The target is an anti-anti-sigma regulatory factor from Rhizorhapis, possibly a single domain of it.

Target sequence: MKTINLPDVIDRTVATGLALELSDALGGNDGLIINAAKVRQIGQCGLQLLVSAALTSVRREQSFAIAEPSDAFAGAVRIAGLQRHLSGHAVQAL

Starting nanobody, numbered sequentially along the chain: DVQLQESGGGSVQAGGSLTLSCTASGLTFNPYLMGWYRQAPGKERELIATIDDDGETSYKDSVQGRFIITRDNTGDNTKSTVTLQMNRLKPEDTAVYYCNTLDLDTLEKTWGQGTRVTVSS

In silico complex, binder last:
Amino acid sequence: MKTINLPDVIDRTVATGLALELSDALGGNDGLIINAAKVRQIGQCGLQLLVSAALTSVRREQSFAIAEPSDAFAGAVRIAGLQRHLSGHAVQAL
Amino acid sequence: DVQLQESGGGSVQAGGSLTLSCTASGLTFNPYLMGWYRQAPGKERELIATIDDDGETSYKDSVQGRFIITRDNTGDNTKSTVTLQMNRLKPEDTAVYYCNTLDLDTLEKTWGQGTRVTVSS
């Protein structure tokens, strides 16, 4: 199980590094957890990459989850209309 | 399917320059991140430079100011050429250099075969 911890601001510059991290994590076969607890702001580029990761996980039969989504993250997902992809996943309890 | 063809590797003295080239074909309308990685003997493969469809670049600190990545989409949208101009080469730059594409819609990577660069002191 690979965990990626999102930073507080995810703009276009951060999105390039995120794409590389997501691609590497998806290659590992272990499933993917995105921790969104620190997110204060996420733009359309970042959200689209997370959707790409979620859909790619489904195609590869790997688990995908958003953990501890901040209010800002959840709000950005809702405004973008992406709840189907990014909010129905289980939050893993520690 | 994306196909990559690399060229330009070889041997050079420290302080010299080399230009690597990578022609990507079979690209779709998806956005791609293209880049160069390198792997020195006994070390992990490391990302050294990227360039996106808009021409925005990023460099690893160890090559910043010495290496220049460029991208030319001459022709149709299914082909692209990515170039890495390597200046002021050092012996620690000795590695196999790999061209890479990342499809930003699928997060799938394609790798080139690698081209060897040797920098002698």
């Amino acid at each position: 199980m690979k965990t990626i911890n999102l930073p507080d601001v995810i703009d276009r510059t951060v999105a390039t590094g995120l794409a590389l991290e997501l691609s590497d994590a998806l290659g590992g076969n272990d499933g993917l957890i995105i921790n969104a607890a620190k997110v204060r702001q996420i733009g359309q580029c970042g959200l689209q990459l997370l959707v790409s990761a979620a859909l790619t996980s489904v195609r590869r039969e790997q688990s995908f989850a958003i953990a501890e989504p901040s209010d800002a993250f959840a709000g950005a997902v809702r405004i973008a209309g992406l709840q189907r992809h990014l909010s129905g996943h289980a939050v893993q309890a520690l | 399917d994306v196909q990559l063809q690399e060229s330009g590797g070889g041997s050079v003295q420290a302080g010299g320059s080399l230009t690597l080239s990578c022609t990507a074909s079979g690209l779709t309308f998806n956005p791609y991140l293209m880049g160069w990685y390198r792997q020195a003997p006994g070390k992990e493969r490391e990302l050294i430079a990227t360039i996106d469809d808009d021409g925005e670049t990023s460099y690893k600190d160890s090559v910043q100011g010495r290496f220049i990545i460029t991208r030319d989409n001459t022709g149709d949208n299914t082909k692209s050429t990515v170039t890495l101009q390597m200046n002021r080469l050092k012996p620690e730059d000795t590695a196999v250099y790999y061209c890479n594409t990342l499809d930003l819609d699928t997060l799938e990577k394609t790798w080139g075969q690698g081209t060897r660069v040797t920098v002698s002191s």

All structures and outcomes here are model predictions, and none has been tested experimentally.

Problem: Does the mutation D52E, in the binder's CDR2, affect predicted binding?

Solution: It doesn't appear to. The longer glutamate keeps the salt bridge to target R12 and adds a hydrogen bond to target T16, for no clear benefit. The starting design stays.

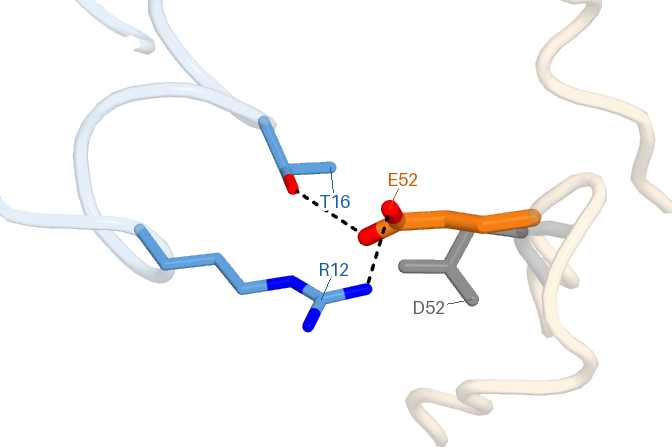
D52E near target R12 and T16, with the old side chain gray, the new one orange and target residues blue. Throughout, dashed lines are the polar contacts of just the one model drawn; the text counts only contacts that most of the models share.

Problem: Up, down or flat: where does predicted binding go with L33V in CDR1 and L102I in CDR3?

Solution: Down. The shorter valine still meets target T16 but loses target L20. I102 keeps target A19 and L20 and adds S23, while binder D53 gains a salt bridge to target R12. The lost hydrophobic contact may outweigh these gains, though the mutations cannot be judged separately. Both are dropped.

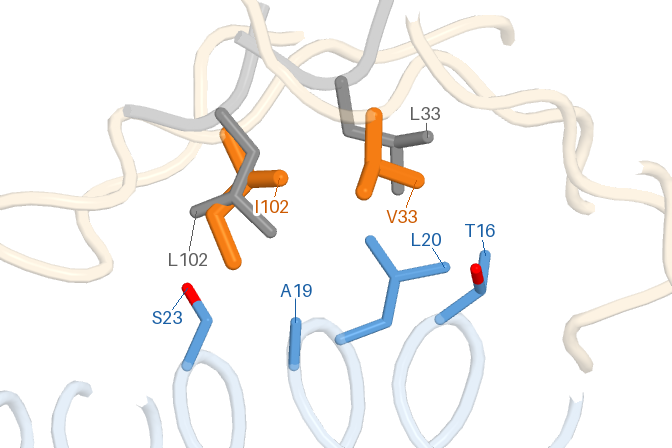
L33V and L102I beside target T16, A19, L20 and S23.

Problem: What is the expected effect of T50R with D54F, both in CDR2?

Solution: They are expected to diminish binding sharply, and the binder cannot be placed reliably. Arginine adds bulk and charge where T50 only grazes target T16, and phenylalanine cannot reproduce D54's salt bridge to target R12. Either could be responsible, and neither is kept.

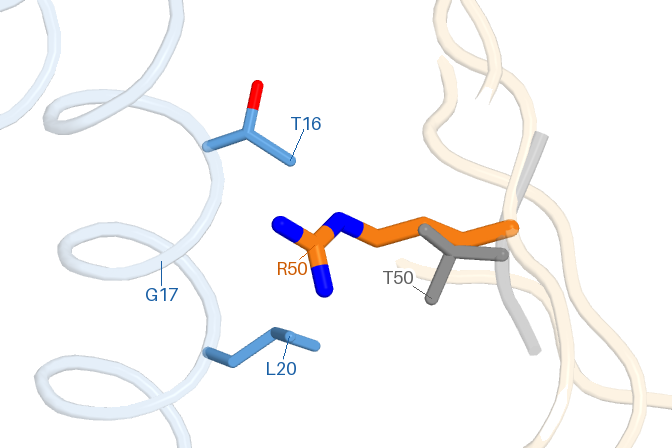
T50R near target T16, G17 and L20.

Problem: With T28I in CDR1, is the binder predicted to hold on as well as before?

Solution: Yes, about as well. Neither side chain makes lasting contact with the target, so T28 stays.

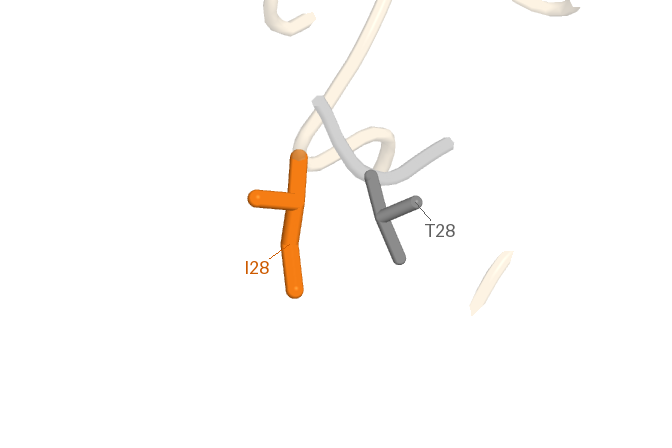
T28I, with no target residue close enough to draw.

Problem: Does E56D, in CDR2, affect predicted binding?

Solution: Not noticeably. Aspartate turns a glancing contact with target R12 into a salt bridge. Binder D52 and D54 already pair with that arginine, so another partner may add little. The mutation is not adopted.

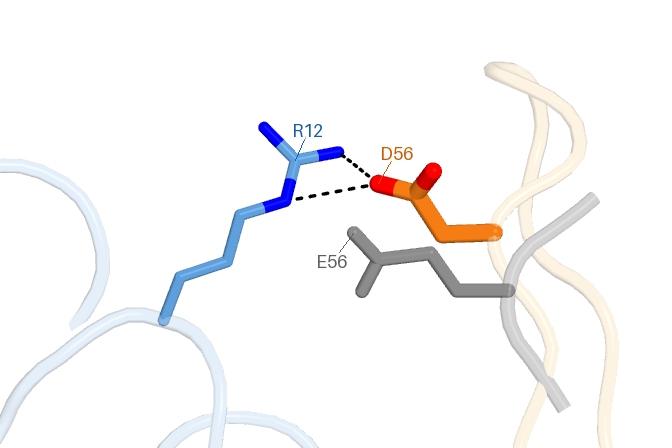
E56D beside target R12.

Problem: Do D52E and the CDR3 mutation K109N move predicted binding up, down or not at all?

Solution: Far down, with no dependable model of the complex. K109 lies against target S23 and forms a salt bridge with target D24, which neutral asparagine cannot do. D52E alone makes little difference, so suspicion falls on K109N. The pair is discarded.

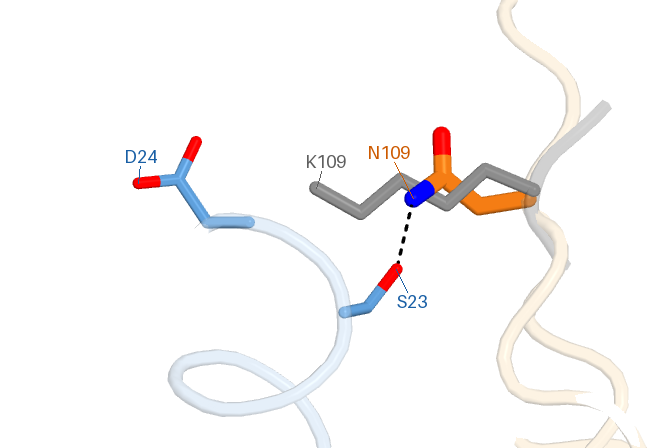
K109N near target S23 and D24.

Problem: What is K109V expected to do to binding?

Solution: It is expected to weaken it greatly, leaving the binder's position uncertain. Valine has neither lysine's reach nor its charge, so the likely cost is the pairing with target D24. K109 stays.

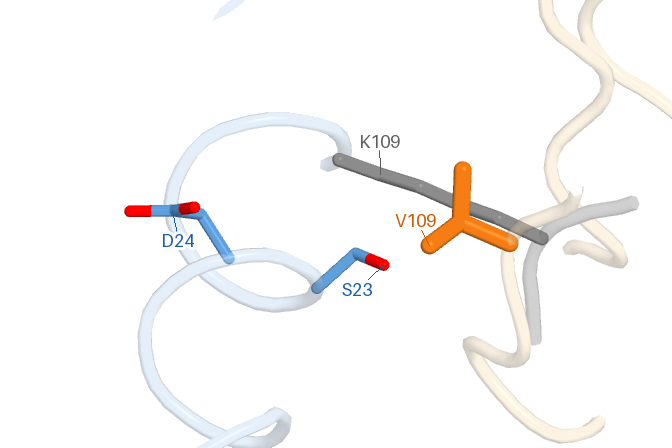
K109V near target S23 and D24.

Problem: With E108K and K109T in CDR3, does the modelled binder hold on as well?

Solution: No, far less well, and no trustworthy arrangement emerges. Threonine removes the charge facing target D24. E108 only brushes target R60, but a lysine there could repel it. This design cannot separate the two effects, and both mutations are dropped.

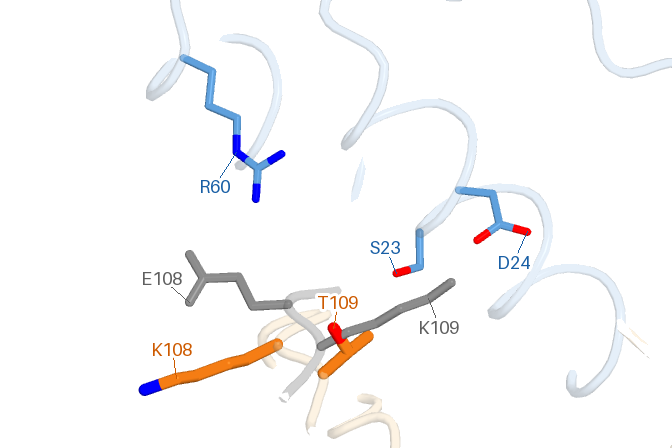
E108K and K109T near target S23, D24 and R60.

Problem: Does L102D, in CDR3, affect predicted binding?

Solution: It seems to: binding weakens drastically, and the model cannot settle on a complex. Leucine rests against target A19 and L20. Burying a carboxylate on that nonpolar patch probably strips it of water without offering a partner. L102 stays.

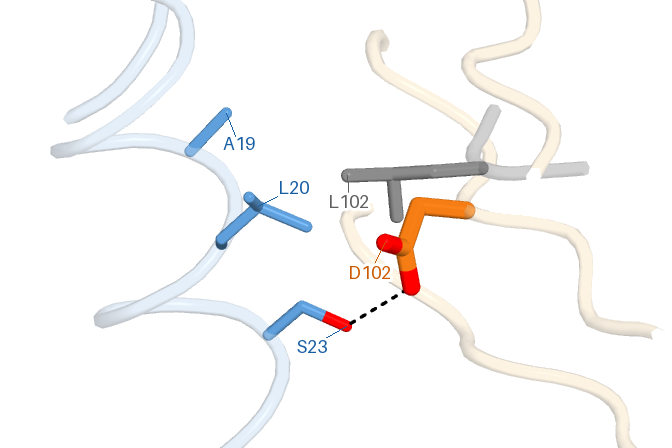
L102D near target A19, L20 and S23.

Problem: Is predicted binding up, down or flat with L33I and K109T?

Solution: Steeply down, with no reliable placement. Isoleucine branches closer to the backbone than leucine and may fit target T16 and L20 differently. However, the design also gives up the lysine that pairs with target D24, so L33I cannot be singled out. Neither is kept.

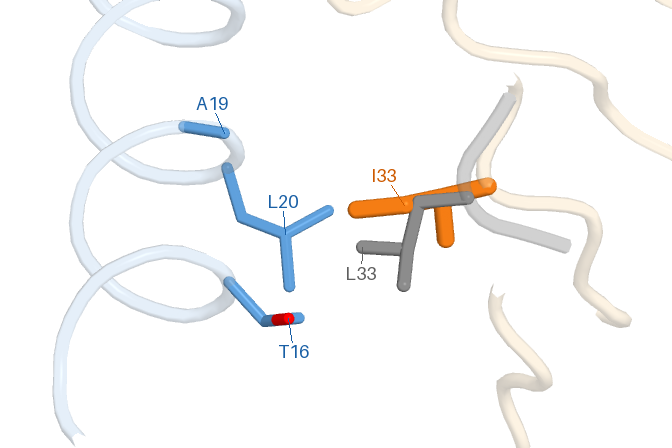
L33I near target T16, A19 and L20.

Problem: What effect is expected from E56D with L102E?

Solution: Binding is expected to fall sharply, and the complex is again poorly defined. E56D alone is roughly neutral, which points to L102E. Like aspartate, glutamate brings a charge to the nonpolar target A19 and L20. Both mutations are set aside.

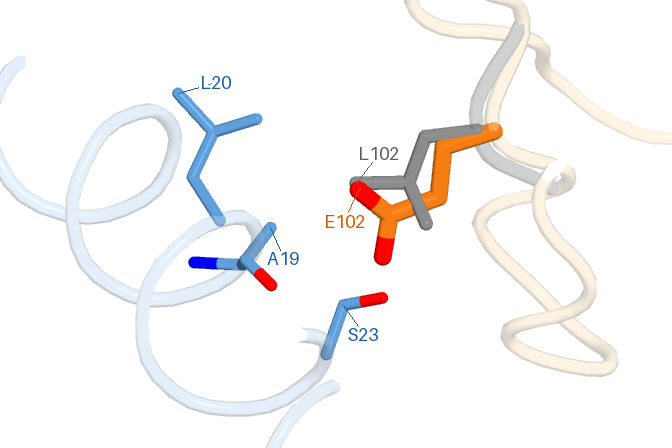
L102E, laid onto the earlier design's pose, near target A19, L20 and S23.

Problem: With K109T alone, is the binder predicted to hold on as well?

Solution: No, much less well. Threonine only skims target S23, and the salt bridge to target D24 is gone. This loss could by itself explain the paired designs containing K109T, so they say little about E108K or L33I. The starting design remains the best design so far.

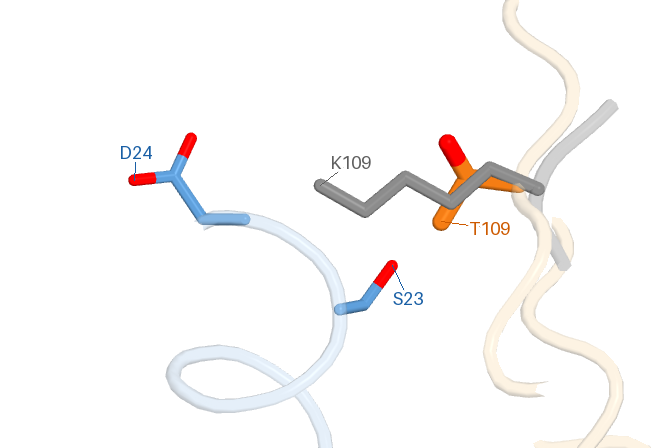
K109T beside target S23 and D24.

Problem: Do P31I in CDR1 and D54E in CDR2 affect predicted binding?

Solution: They seem to: binding improves. Position 31 has no lasting target contact before or after, and E54 keeps the salt bridge to target R12, so the contacts do not explain the gain. Replacing proline may free the loop, or the longer acid may sit more comfortably. Both are carried forward in the new best design so far.

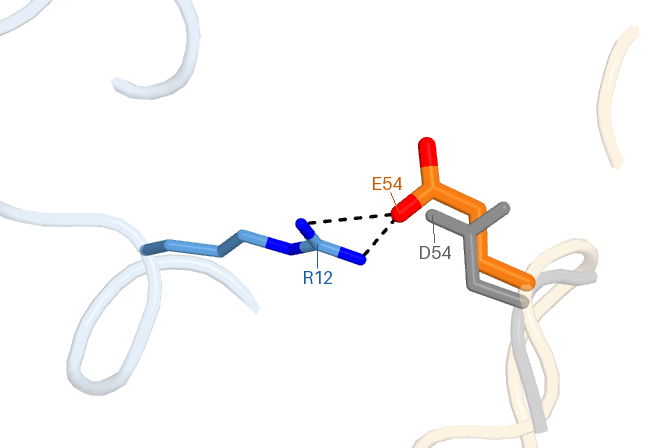
D54E beside target R12.

Problem: Up, down or flat: how do L102N and L107N, both in CDR3, change predicted binding?

Solution: Far down, with no credible position for the binder. In the best design so far, L102 meets target A19, L20 and S23, while L107 nestles among target A19, L22, S23, L26, S52 and A53. Polar amides probably suit these largely nonpolar surroundings poorly, though each mutation's share is unknown. Both leucines stay.

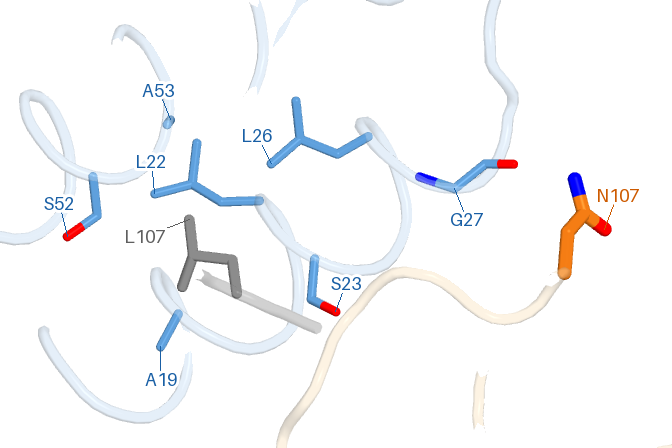
L107N, laid onto the earlier design's pose, among target A19, L22, S23, L26, S52 and A53.

Problem: What is the expected effect of T28I now that the binder carries I31 and E54?

Solution: It is expected to enhance binding. I28 still makes no lasting target contact, but nearby binder Y32 now lies against target C45 and L49. The effect looks indirect, perhaps through the shape of CDR1, and a mutation that is neutral in the starting design helps in this one. T28I is carried forward.

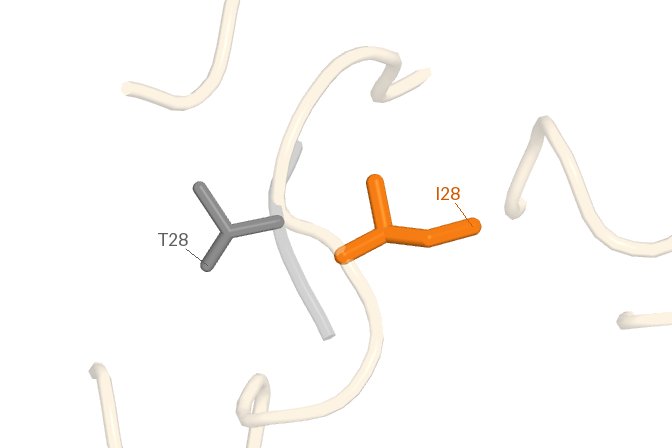
T28I, with no target residue near enough to show.

Problem: With L104Y in CDR3, does the modelled binder hold on as well?

Solution: No, less well. Tyrosine keeps the contact with target Q48 and the backbone hydrogen bond to target S52, and also reaches target L49. However, binder Y32 loses target C45, suggesting that the larger ring crowds it. L104 stays.

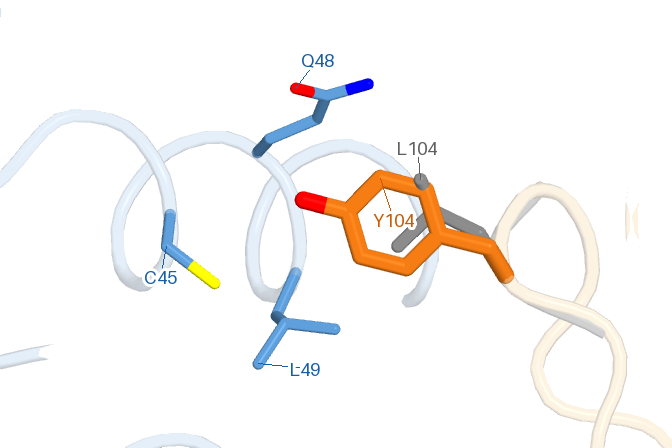
L104Y beside target C45, Q48 and L49.

Problem: Do E54Y and L102I affect predicted binding?

Solution: They seem to: binding weakens. Tyrosine still leans on target R12 but forms no salt bridge. I102 and binder L47 both gain contact with target L20, which L102 only grazes in the best design so far. Either the lost charge or the altered packing could be the cause, and both mutations are dropped.

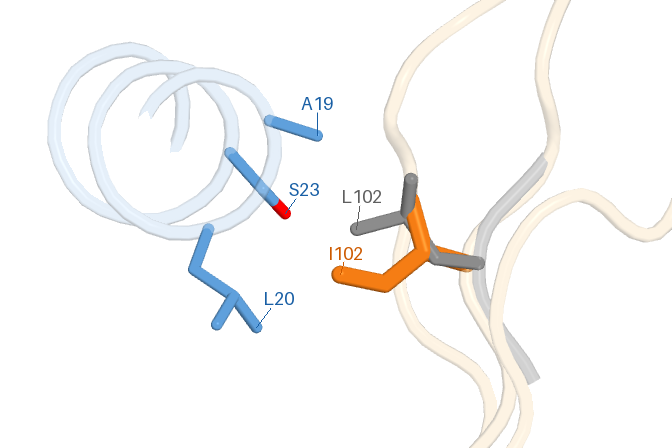
L102I beside target A19, L20 and S23.

Problem: Does D52A send predicted binding up, down or neither?

Solution: Up. Alanine only brushes target T16, and the salt bridges from binder D52, D53 and E54 to target R12 all disappear. Meanwhile, binder Y32 gains contact with target T16. A small side chain may let CDR1 settle closer, which could be worth more than those charge pairs. D52A is carried forward.

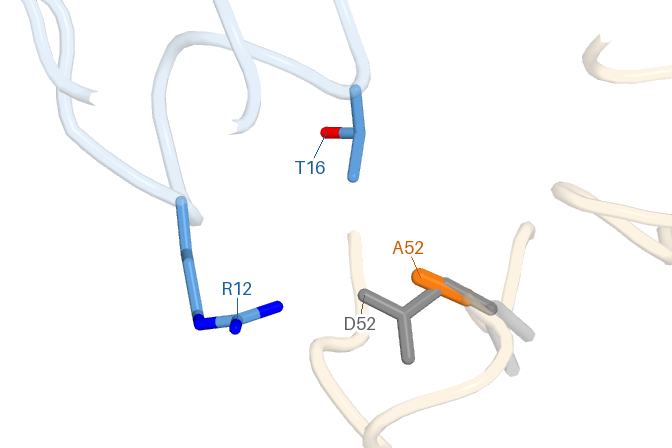
D52A near target R12 and T16.

Problem: What is A52I expected to do to binding?

Solution: It is expected to diminish it greatly. Isoleucine makes no lasting target contact, and although binder L102 gains target S23, binder Y32 loses target T16, A19 and C45. Size alone is an unlikely cause, since glutamate is tolerated here in the starting design. Isoleucine's branched bulk may disturb the neighboring CDR1. A52 stays.

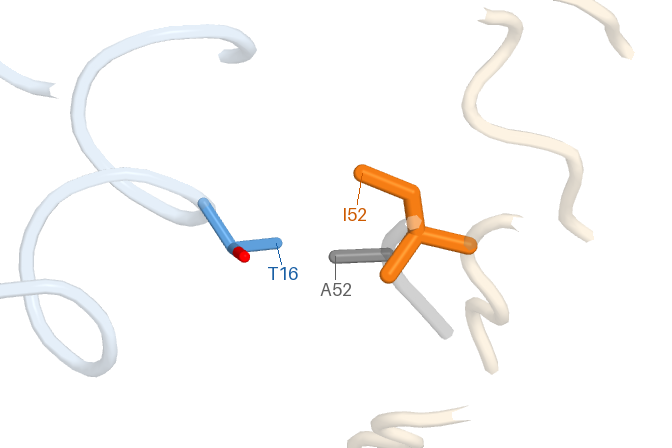
A52I near target T16.

The best design overall carries T28I, P31I, D52A and D54E, and is predicted to bind far better than the start, with a confidently modelled interface.

Final sequence: DVQLQESGGGSVQAGGSLTLSCTASGLIFNIYLMGWYRQAPGKERELIATIADEGETSYKDSVQGRFIITRDNTGDNTKSTVTLQMNRLKPEDTAVYYCNTLDLDTLEKTWGQGTRVTVSS

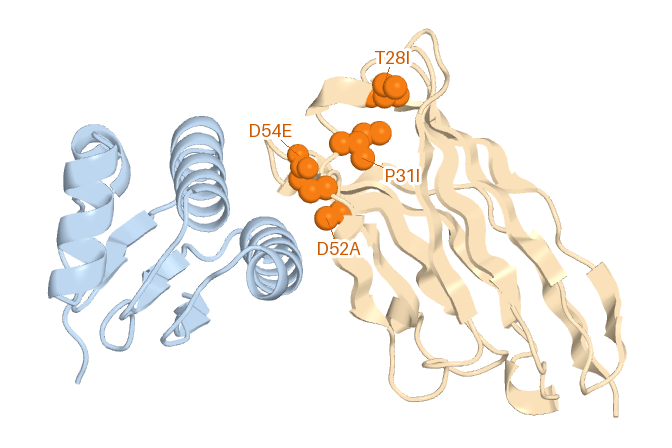
The whole final complex, with the target pale blue, the binder pale orange and side chains that differ from the start as orange spheres.

On this helical target surface, the predictions favor a nonpolar core with a well-placed charge beside it. Binder L33 covers target T16 and L20, L102 covers target A19 and L20, and L107 sits among target L22, S23, L26, S52 and A53. Binder L104, T106 and L107 add backbone hydrogen bonds to target S52, T56 and S23, respectively. Binder position 109 favors lysine, paired with target D24, while binder E108 pairs with target R60.

The predictions also favor letting binder Y32 lie across target T16, A19, C45 and L49, apparently helped by isoleucine at binder position 28 and alanine at 52. Salt bridges to target R12 seem dispensable, as binder E54 and E56 simply rest against it in the final design. They argue against acids at binder position 102, polar replacements for L102 and L107 together, short neutral residues at 109, and side chains that unsettle Y32, such as isoleucine at 52 or tyrosine at 104.